# Reading a nanobody's interface with a ParE-like toxin

The starting design is a 114-residue nanobody that lies across the β-strands and adjoining loops of its target, a type II toxin-antitoxin system ParE-like toxin domain-containing protein from Candidatus Gottesmanbacteria.

Target sequence: MYSIQFTNASLRIFKKLPKDVQDQIKKRVVILKDNPLSGEQLKGVFHKFRSLHLSLNGVSYRVIYQVLPKVNTVIIFLADKRENIYKRLETQIS

Starting nanobody: QVQLVESGGGLVQAGGSLRLSCAASGSISSAIYVGWYRQAPGKQRELVAAIFSSGSTKYADSVKGRFTLSRDNAKNTVYLQMNSLKPEDTAVYYCNVYSSRDYWGQGTQVTVSS

This is the structural model for those sequences.
């Protein structure tokens, strides 16, 4: 069973989301404890990341994460609206 | 380009203590996790302890209650306090820092005699 950790940067962004979105994201990431590979693998330079998808109130969100088997941990790198994902991800990773 | 240098290894009698240090050439404050692995002769390298940026820690079951991991971000240094050492703890201990990739030290030998 995997542990879930946010990076400091992803936590700051996550905390700015509406509270109901925060709660729904928390529920979705719990699935990763037992099924860390359930998210869709990203393409190209981001291939080490996976994405969970959810929609709430007509808005699409993504949770970008990496599975680190060596420490039995899933790291959440970003949880945000879909349209913000790749720009923010490049900033945090690079 | 982070370089890691371990120190503090050596020979100690069972029941004794050692403190390992890992000095990083650059900042470790943004690392996803830092920690220690060990490899005994004829065995696979195994996780000993890790500390995440959140401050959360993980320990191998075999060392829980005996080993304590800490970090000093100002000194770019990771420590492993090893108490109540057993012959089974004999191994080469490697410092590890993960951010966008793994960085490894060269290792320090710990030998626990009965």
């Amino acid at each position: 069973m995997y542990s879930i950790q946010f990076t400091n940067a992803s936590l700051r962004i996550f905390k700015k989301l509406p509270k109901d979105v925060q709660d729904q994201i928390k529920k979705r990431v719990v699935i990763l404890k037992d099924n860390p590979l359930s998210g869709e693998q990203l393409k190209g330079v981001f291939h080490k990341f996976r994405s969970l998808h959810l929609s709430l109130n007509g808005v699409s969100y993504r949770v970008i994460y990496q599975v680190l088997p060596k420490v039995n941990t899933v790291i959440i790198f970003l949880a945000d609206k879909r349209e913000n994902i790749y720009k923010r991800l490049e900033t945090q990773i690079s | 380009q982070v370089q890691l240098v371990e120190s503090g290894g050596g020979l100690v009698q069972a029941g004794g203590s050692l403190r390992l240090s890992c000095a990083a050439s650059g900042s470790i404050s943004s690392a996803i996790y830092v920690g220690w692995y060990r490899q005994a002769p004829g065995k696979q390298r195994e996780l000993v302890a890790a500390i995440f940026s959140s401050g959360s820690t993980k320990y191998a079951d075999s060392v829980k209650g005996r080993f304590t991991l800490s970090r000093d971000n100002a000194k770019n240094t990771v420590y492993l306090q090893m108490n109540s050492l057993k012959p089974e703890d004999t191994a080469v201990y490697y410092c590890n820092v993960y951010s966008s990739r793994d960085y490894w030290g060269q290792g320090t030998q710990v030998t626990v005699s009965s």

Numbering runs sequentially along each chain, without an antibody scheme. The binder's CDR1 covers target Leu68, Val71, Ile75 and Phe77, with framework Leu47 also against Val71. CDR2 lies over the target's Ser3, Gln5 and the stretch from Val71 to Ile75. CDR3 reaches target Lys48, Gln66 and Leu68, and its Asp102 forms a salt bridge with target Lys70.

Every structure and outcome here is computed, with no laboratory measurement behind it. Each step alters the template, meaning the best design so far, and is compared with it.

## The face formed by the target's strands

Q: Step 1 is I32V. The binder's Ile32, in CDR1, rests on target Ile75 and Phe77. In what direction, if any, would this move predicted binding?

A: In neither; it stays about level, and the template keeps Ile32. Valine reaches the same residues, so the extra carbon of isoleucine seems to add little.

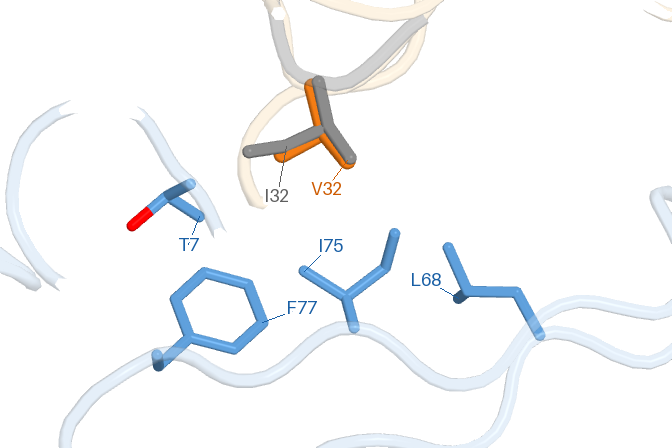
I32V beside target Leu68, Ile75 and Phe77, with the old side chain gray, the new one orange and target residues blue. Dashes in these pictures mark polar contacts in a single prediction; the description keeps to bonds found in a majority of the models.

Q: In step 2, S56D replaces a CDR2 serine that hydrogen-bonds to target Gln5. What happens to predicted binding?

A: It goes up, and Asp56 enters the template. Aspartate keeps the hydrogen bond and also lies against Gln5. A carboxylate is a good acceptor for a glutamine's amide hydrogens, which may explain the gain.

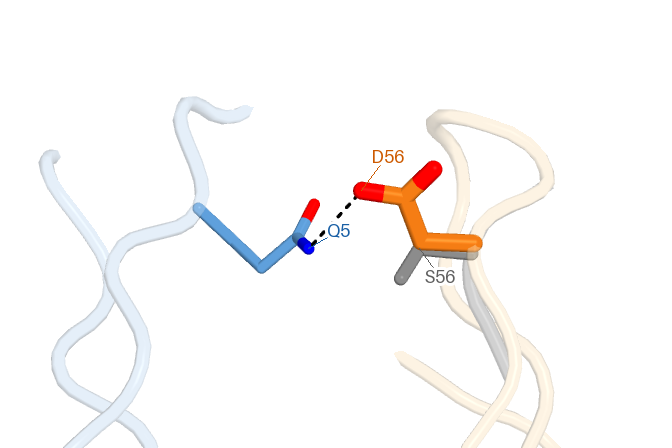
S56D beside target Gln5.

Q: The binder's Tyr98, in CDR3, hydrogen-bonds to target Gln66 and leans on Leu68. How does step 3, Y98E, look for binding?

A: Very poor; predicted binding deteriorates sharply. Glu98 forms a salt bridge with target Lys70, while binder Tyr33 and Asn96 gain hydrogen bonds to Lys70 and binder Lys58 gains one to Thr73. These apparently cannot make up for losing the tyrosine's contacts with Gln66 and Leu68.

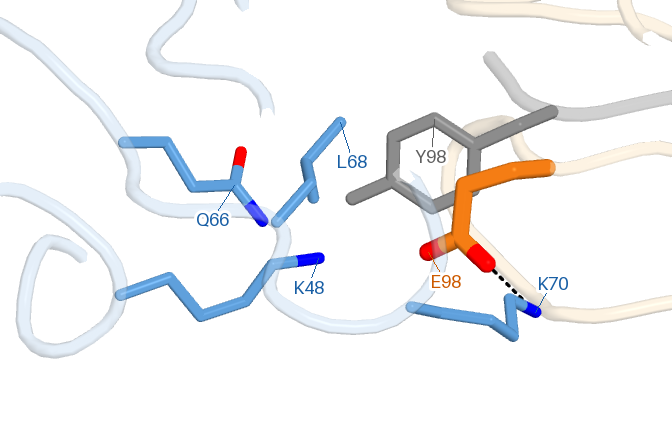
Y98E with target Lys48, Gln66, Leu68 and Lys70.

Q: Step 4 is Y33K, at a CDR1 tyrosine lying on target Leu68 and Val71. Judge the variant: does predicted binding drop?

A: Yes, steeply, and the nanobody can no longer be placed reliably on the target. Lysine probably covers these nonpolar residues poorly, and it brings a positive charge near target Lys70.

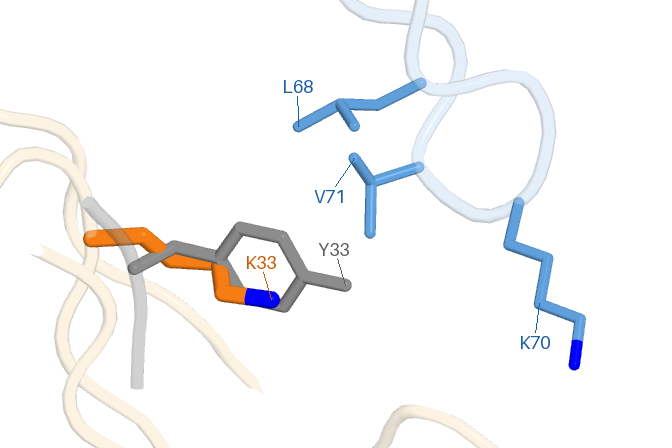
Y33K with target Leu68, Lys70 and Val71.

Q: Step 5 is S53E+D56N+K58R, all in CDR2. Ser53 grazes target Phe6, Thr7 and Asn8, and Asp56 bonds to Gln5. Lys58 hydrogen-bonds to Ser3 and the backbone of Val71 and Asn72. Which way, if any, would predicted binding move?

A: It stays about where it is, and so does the template. Glu53 gains hydrogen bonds to Asn8, but Asn56 touches Gln5 without bonding to it and Arg58 gives up the bond to Asn72. Gains and losses may cancel.

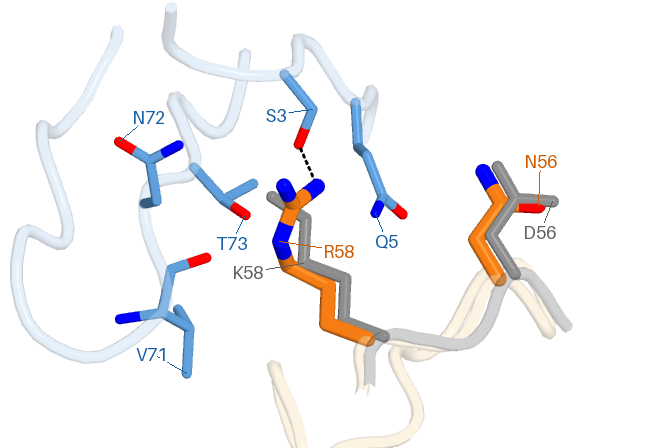
K58R and D56N with target Ser3, Gln5, Val71, Asn72 and Thr73.

Q: Step 6 returns to the binder's Tyr33, on target Leu68 and Val71. What happens to binding in the Y33W variant?

A: It likely goes far down, and the modelled placement becomes uncertain. Being aromatic is apparently not enough. Since lysine also fares badly, the site may depend on tyrosine's particular size and shape.

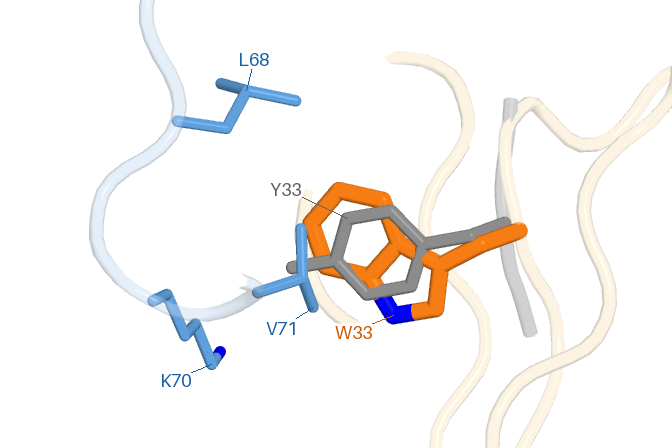
Y33W with target Leu68, Lys70 and Val71.

## CDR3 and the neighbouring loops

Q: Step 7 is V34T+S54T+S100L. Val34 in CDR1 has no lasting target contact, Ser54 in CDR2 hydrogen-bonds to target Gln5, and Ser100 in CDR3 bonds through its backbone to target Lys48. How does this look for binding?

A: Promising: predicted binding improves, and all three changes join the template. Thr34 still makes no lasting contact, and Thr54 keeps the Gln5 bond. Leu100 keeps the backbone bond and settles against target Phe49, Phe77 and Ile93.

Elsewhere, binder Tyr37 bonds to the backbone of target Lys70, the Ser53 backbone bonds to target Asn8, and Tyr98 presses on target Gln66. Covering a nonpolar patch is a plausible source of the gain, but this step cannot divide the credit.

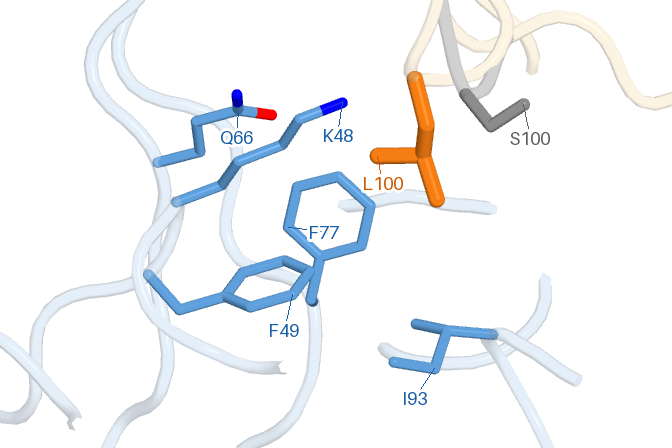
S100L with target Lys48, Phe49, Phe77 and Ile93.

Q: Step 8 is F52G+N96G+Y98Q. Phe52 in CDR2 covers target Gln5, Val71, Thr73 and Ile75. In CDR3, Asn96 has no consistent contact and Tyr98 engages Gln66 and Leu68. Does predicted binding drop?

A: Yes, it drops heavily, with no dependable arrangement of the complex. Two interface rings disappear and the glycines may loosen the loops, though no single change can be blamed.

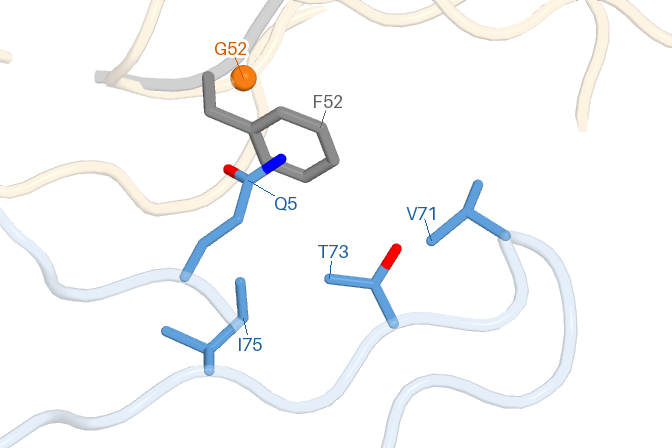
F52G with target Gln5, Val71, Thr73 and Ile75.

Q: The binder's Leu100 sits against target Phe49, Phe77 and Ile93, its backbone bonded to Lys48. In what direction, if any, would step 9, L100K, move predicted binding?

A: Downward. Lys100 keeps the Lys48 bond and adds one to the backbone of target Ser94, but it leaves the nonpolar patch. The new bond seems a poor trade for that packing.

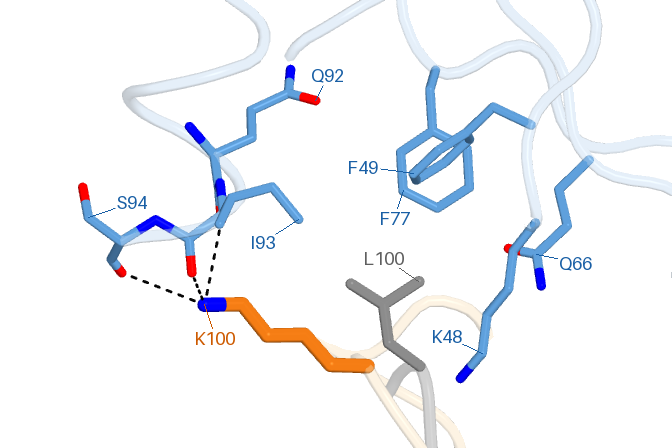
L100K with target Lys48, Phe49, Phe77, Ile93 and Ser94.

Q: Step 10 shortens the same leucine, which spans target Phe49, Phe77 and Ile93. What happens to binding in the L100A variant?

A: It likely goes down. Ala100 only brushes Lys48, and binder Tyr98 no longer presses on Gln66. Alanine appears too short to reach the patch, which supports a real contribution from leucine in step 7.

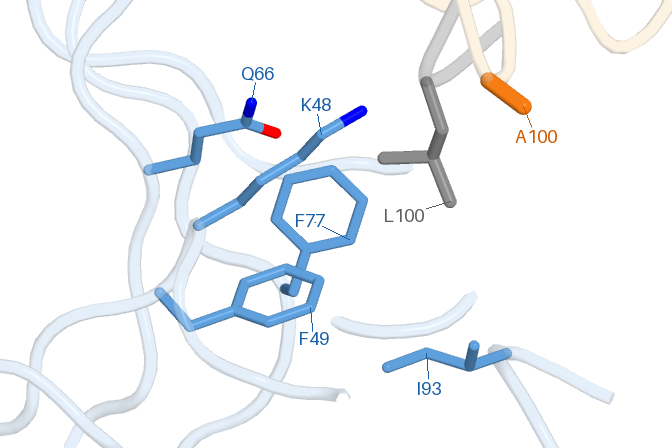
L100A with target Lys48, Phe49, Gln66, Phe77 and Ile93.

Q: Step 11 is Y33I+F52D+Y98G. The binder's Tyr33 meets target Leu68 and Val71; Phe52 meets Gln5, Val71, Thr73 and Ile75; Tyr98 meets Gln66 and Leu68. How does this look for binding?

A: Very poor; predicted binding falls far, and no trustworthy pose emerges. The changes strip a ring from each CDR and put a charge beside nonpolar target residues. Their individual costs cannot be separated.

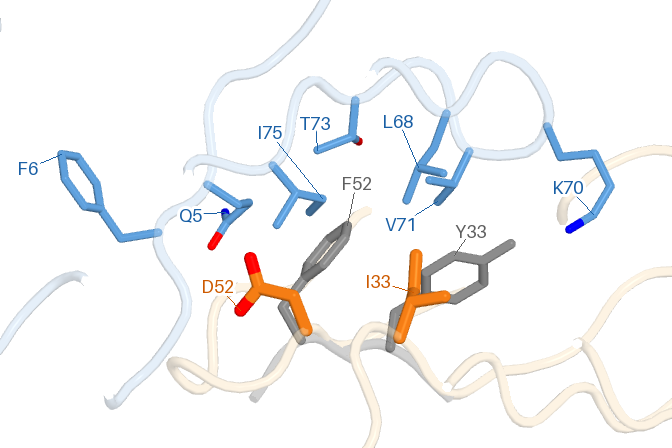
Y33I and F52D laid onto the template's pose, with target Gln5, Leu68, Val71, Thr73 and Ile75.

Q: Step 12, L100W, enlarges the binder side chain that lies on target Phe49, Phe77 and Ile93. Judge the variant: does predicted binding drop?

A: Yes, by a wide margin. Trp100 keeps all of leucine's contacts and also reaches target Gln92, so the contacts do not explain the loss. The rigid double ring may be too bulky to sit comfortably.

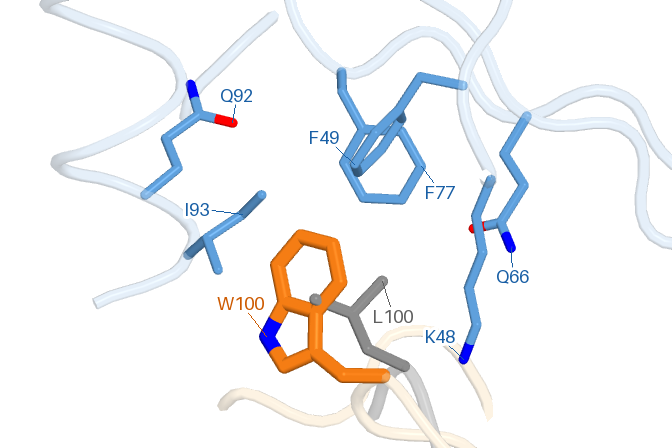
L100W with target Lys48, Phe49, Phe77, Gln92 and Ile93.

## Around the target's Gln5 and Gln66

Q: Step 13 is F52L, at the CDR2 ring covering target Gln5, Val71, Thr73 and Ile75. In what direction, if any, would it move predicted binding?

A: Sharply downward, leaving the binder's position in doubt. Leucine is still hydrophobic, which suggests that this stretch of strands needs the broad, flat face of phenylalanine.

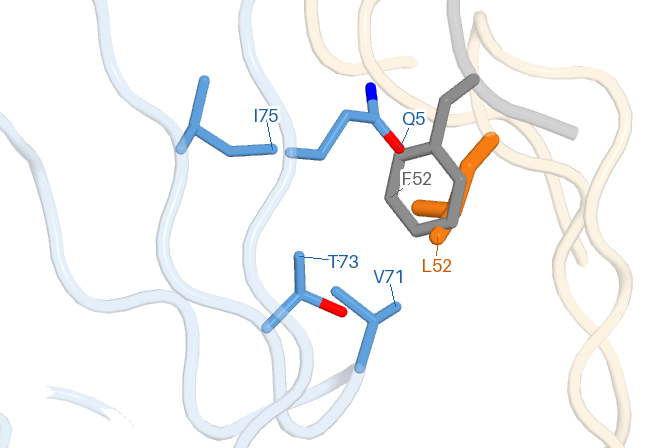
F52L with target Gln5, Val71, Thr73 and Ile75.

Q: Step 14 tries Y98Q alone. The binder's Tyr98 hydrogen-bonds to target Gln66 and rests on both Gln66 and Leu68. What happens to binding?

A: It likely goes far down. Gln98 still touches Leu68 but loses Gln66. Together with the glutamate of step 3, this suggests that a flexible polar chain cannot match a ring that holds a hydroxyl at the right distance.

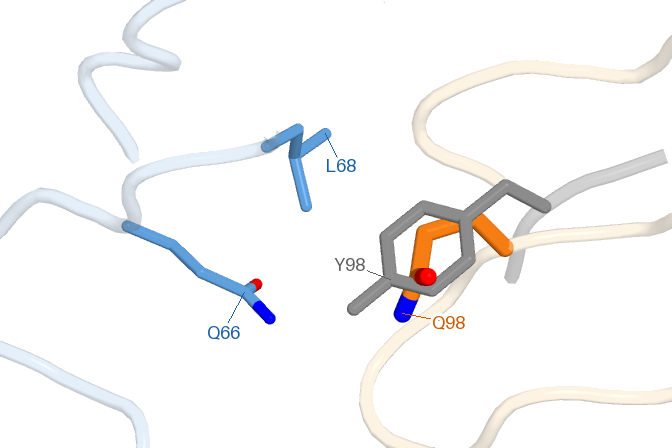
Y98Q with target Gln66 and Leu68.

Q: Step 15 is S53Y+D56L+N96E. The binder's Ser53 bonds through its backbone to target Asn8, Asp56 bonds to and lies against Gln5, and Asn96 has no regular partner. How does this look for binding?

A: Very poor; predicted binding deteriorates greatly. Tyr53 lies along target Phe6, Thr7 and Asn8 and bonds to their backbone, while Glu96 forms a salt bridge with Lys70. However, Leu56 touches Gln5 without a hydrogen bond, and binder Phe52 loses contact with Gln5. A disturbed fit around that glutamine may outweigh the additions, but the cause is not isolated.

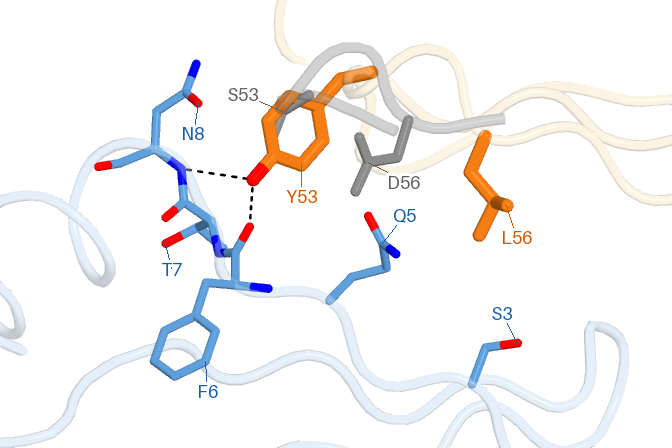
S53Y and D56L with target Ser3, Gln5, Phe6, Thr7 and Asn8.

Q: Step 16 is Y33H+T54D+K58S. The binder's Tyr33 rests on target Leu68 and Val71, Thr54 bonds to Gln5, and Lys58 bonds to Ser3 and the backbone of Val71 and Asn72. Does predicted binding drop?

A: Yes, severely, and the complex has no reliable geometry. Histidine offers less nonpolar surface, aspartate lacks threonine's hydroxyl, and serine lacks lysine's reach. Any of these could contribute.

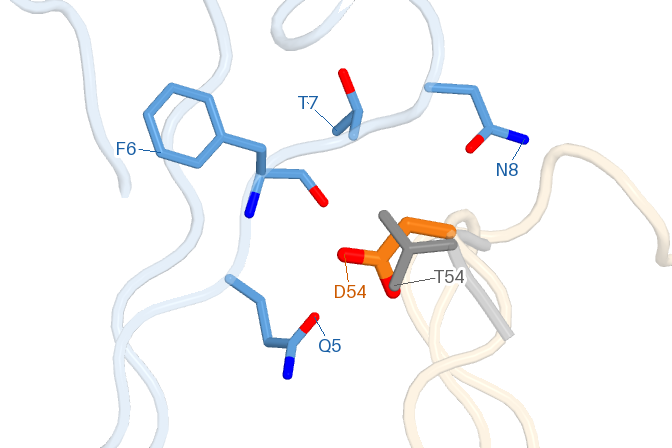
T54D laid onto the template's pose, with target Gln5, Phe6, Thr7 and Asn8.

Q: Step 17 is S53D, at the CDR2 serine whose backbone bonds to target Asn8. In what direction, if any, would it move predicted binding?

A: Upward, and Asp53 joins the template. It keeps that bond, adds one to the Asn8 backbone and nestles against Thr7 and Asn8, as binder Thr54 now does too. Asn8 begins a helix, where exposed backbone NH groups often favor a short acidic partner, and this may account for the gain.

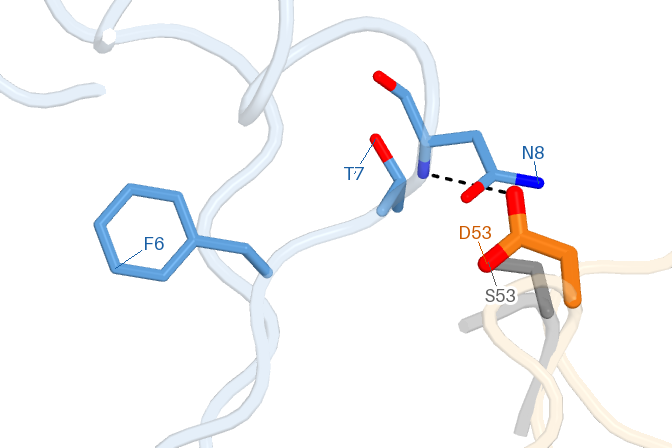
S53D with target Phe6, Thr7 and Asn8.

Q: Step 18 is T54D+K58I+Y98S. The binder's Thr54 bonds to target Gln5 and touches Thr7 and Asn8. Lys58 bonds to Ser3, Thr73 and the backbone of Val71 and Asn72, and Tyr98 engages Gln66 and Leu68. What happens to binding?

A: It likely goes far down, with no credible placement. Isoleucine cannot make lysine's side-chain bonds, serine lacks tyrosine's ring, and Asp54 crowds another acid beside Asp53 and Asp56. The blame cannot be apportioned.

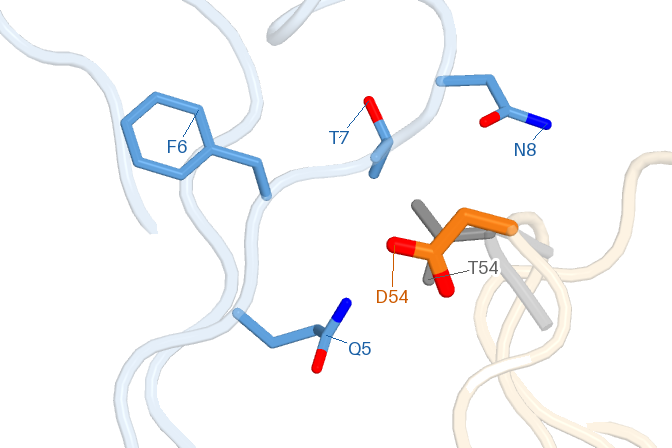
T54D laid onto the template's pose, with target Gln5, Phe6, Thr7 and Asn8.

## The whole interface

The best design is the template from step 17, carrying V34T+S53D+S54T+S56D+S100L. Its predicted binding is far better than that of the start, and its interface is modelled with confidence.

Final nanobody: QVQLVESGGGLVQAGGSLRLSCAASGSISSAIYTGWYRQAPGKQRELVAAIFDTGDTKYADSVKGRFTLSRDNAKNTVYLQMNSLKPEDTAVYYCNVYSLRDYWGQGTQVTVSS

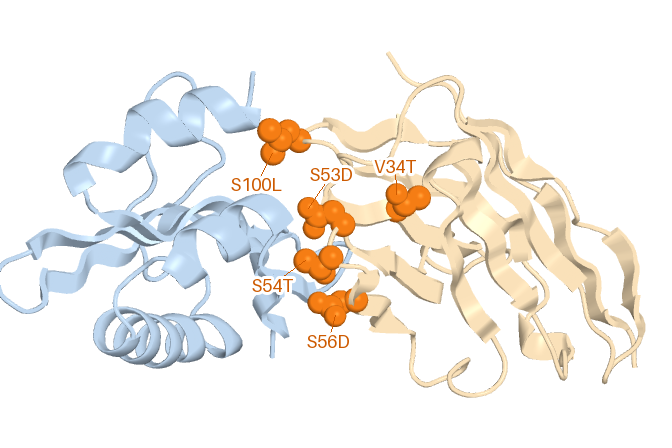
The final complex, with the target pale blue, the binder pale orange and side chains that differ from the start as orange spheres.

The predictions favor keeping three binder rings: Tyr33 on target Leu68 and Val71, Phe52 across Gln5, Thr73 and Ile75, and Tyr98 against Gln66 and Leu68. Every replacement tried for them fares much worse. Binder position 100 suits a medium-sized hydrophobe, leucine, against target Phe49, Phe77 and Ile93, where alanine, lysine and especially tryptophan fall short. Position 32 accepts isoleucine or valine.

Along the polar edge, the predictions favor aspartate at binder position 53 for target Asn8 and at 56 for Gln5. Thr54 and Lys58 supply further hydrogen bonds, though neither is tested alone. Target Lys70 is surrounded in the final model by binder Tyr33, Tyr37, Asn96, Asp102 and Trp104, and neither variant that adds a salt bridge to it comes out ahead. The predictions argue against trading a well-fitted ring or nonpolar contact for a charge, and against adding bulk merely to touch more of the target.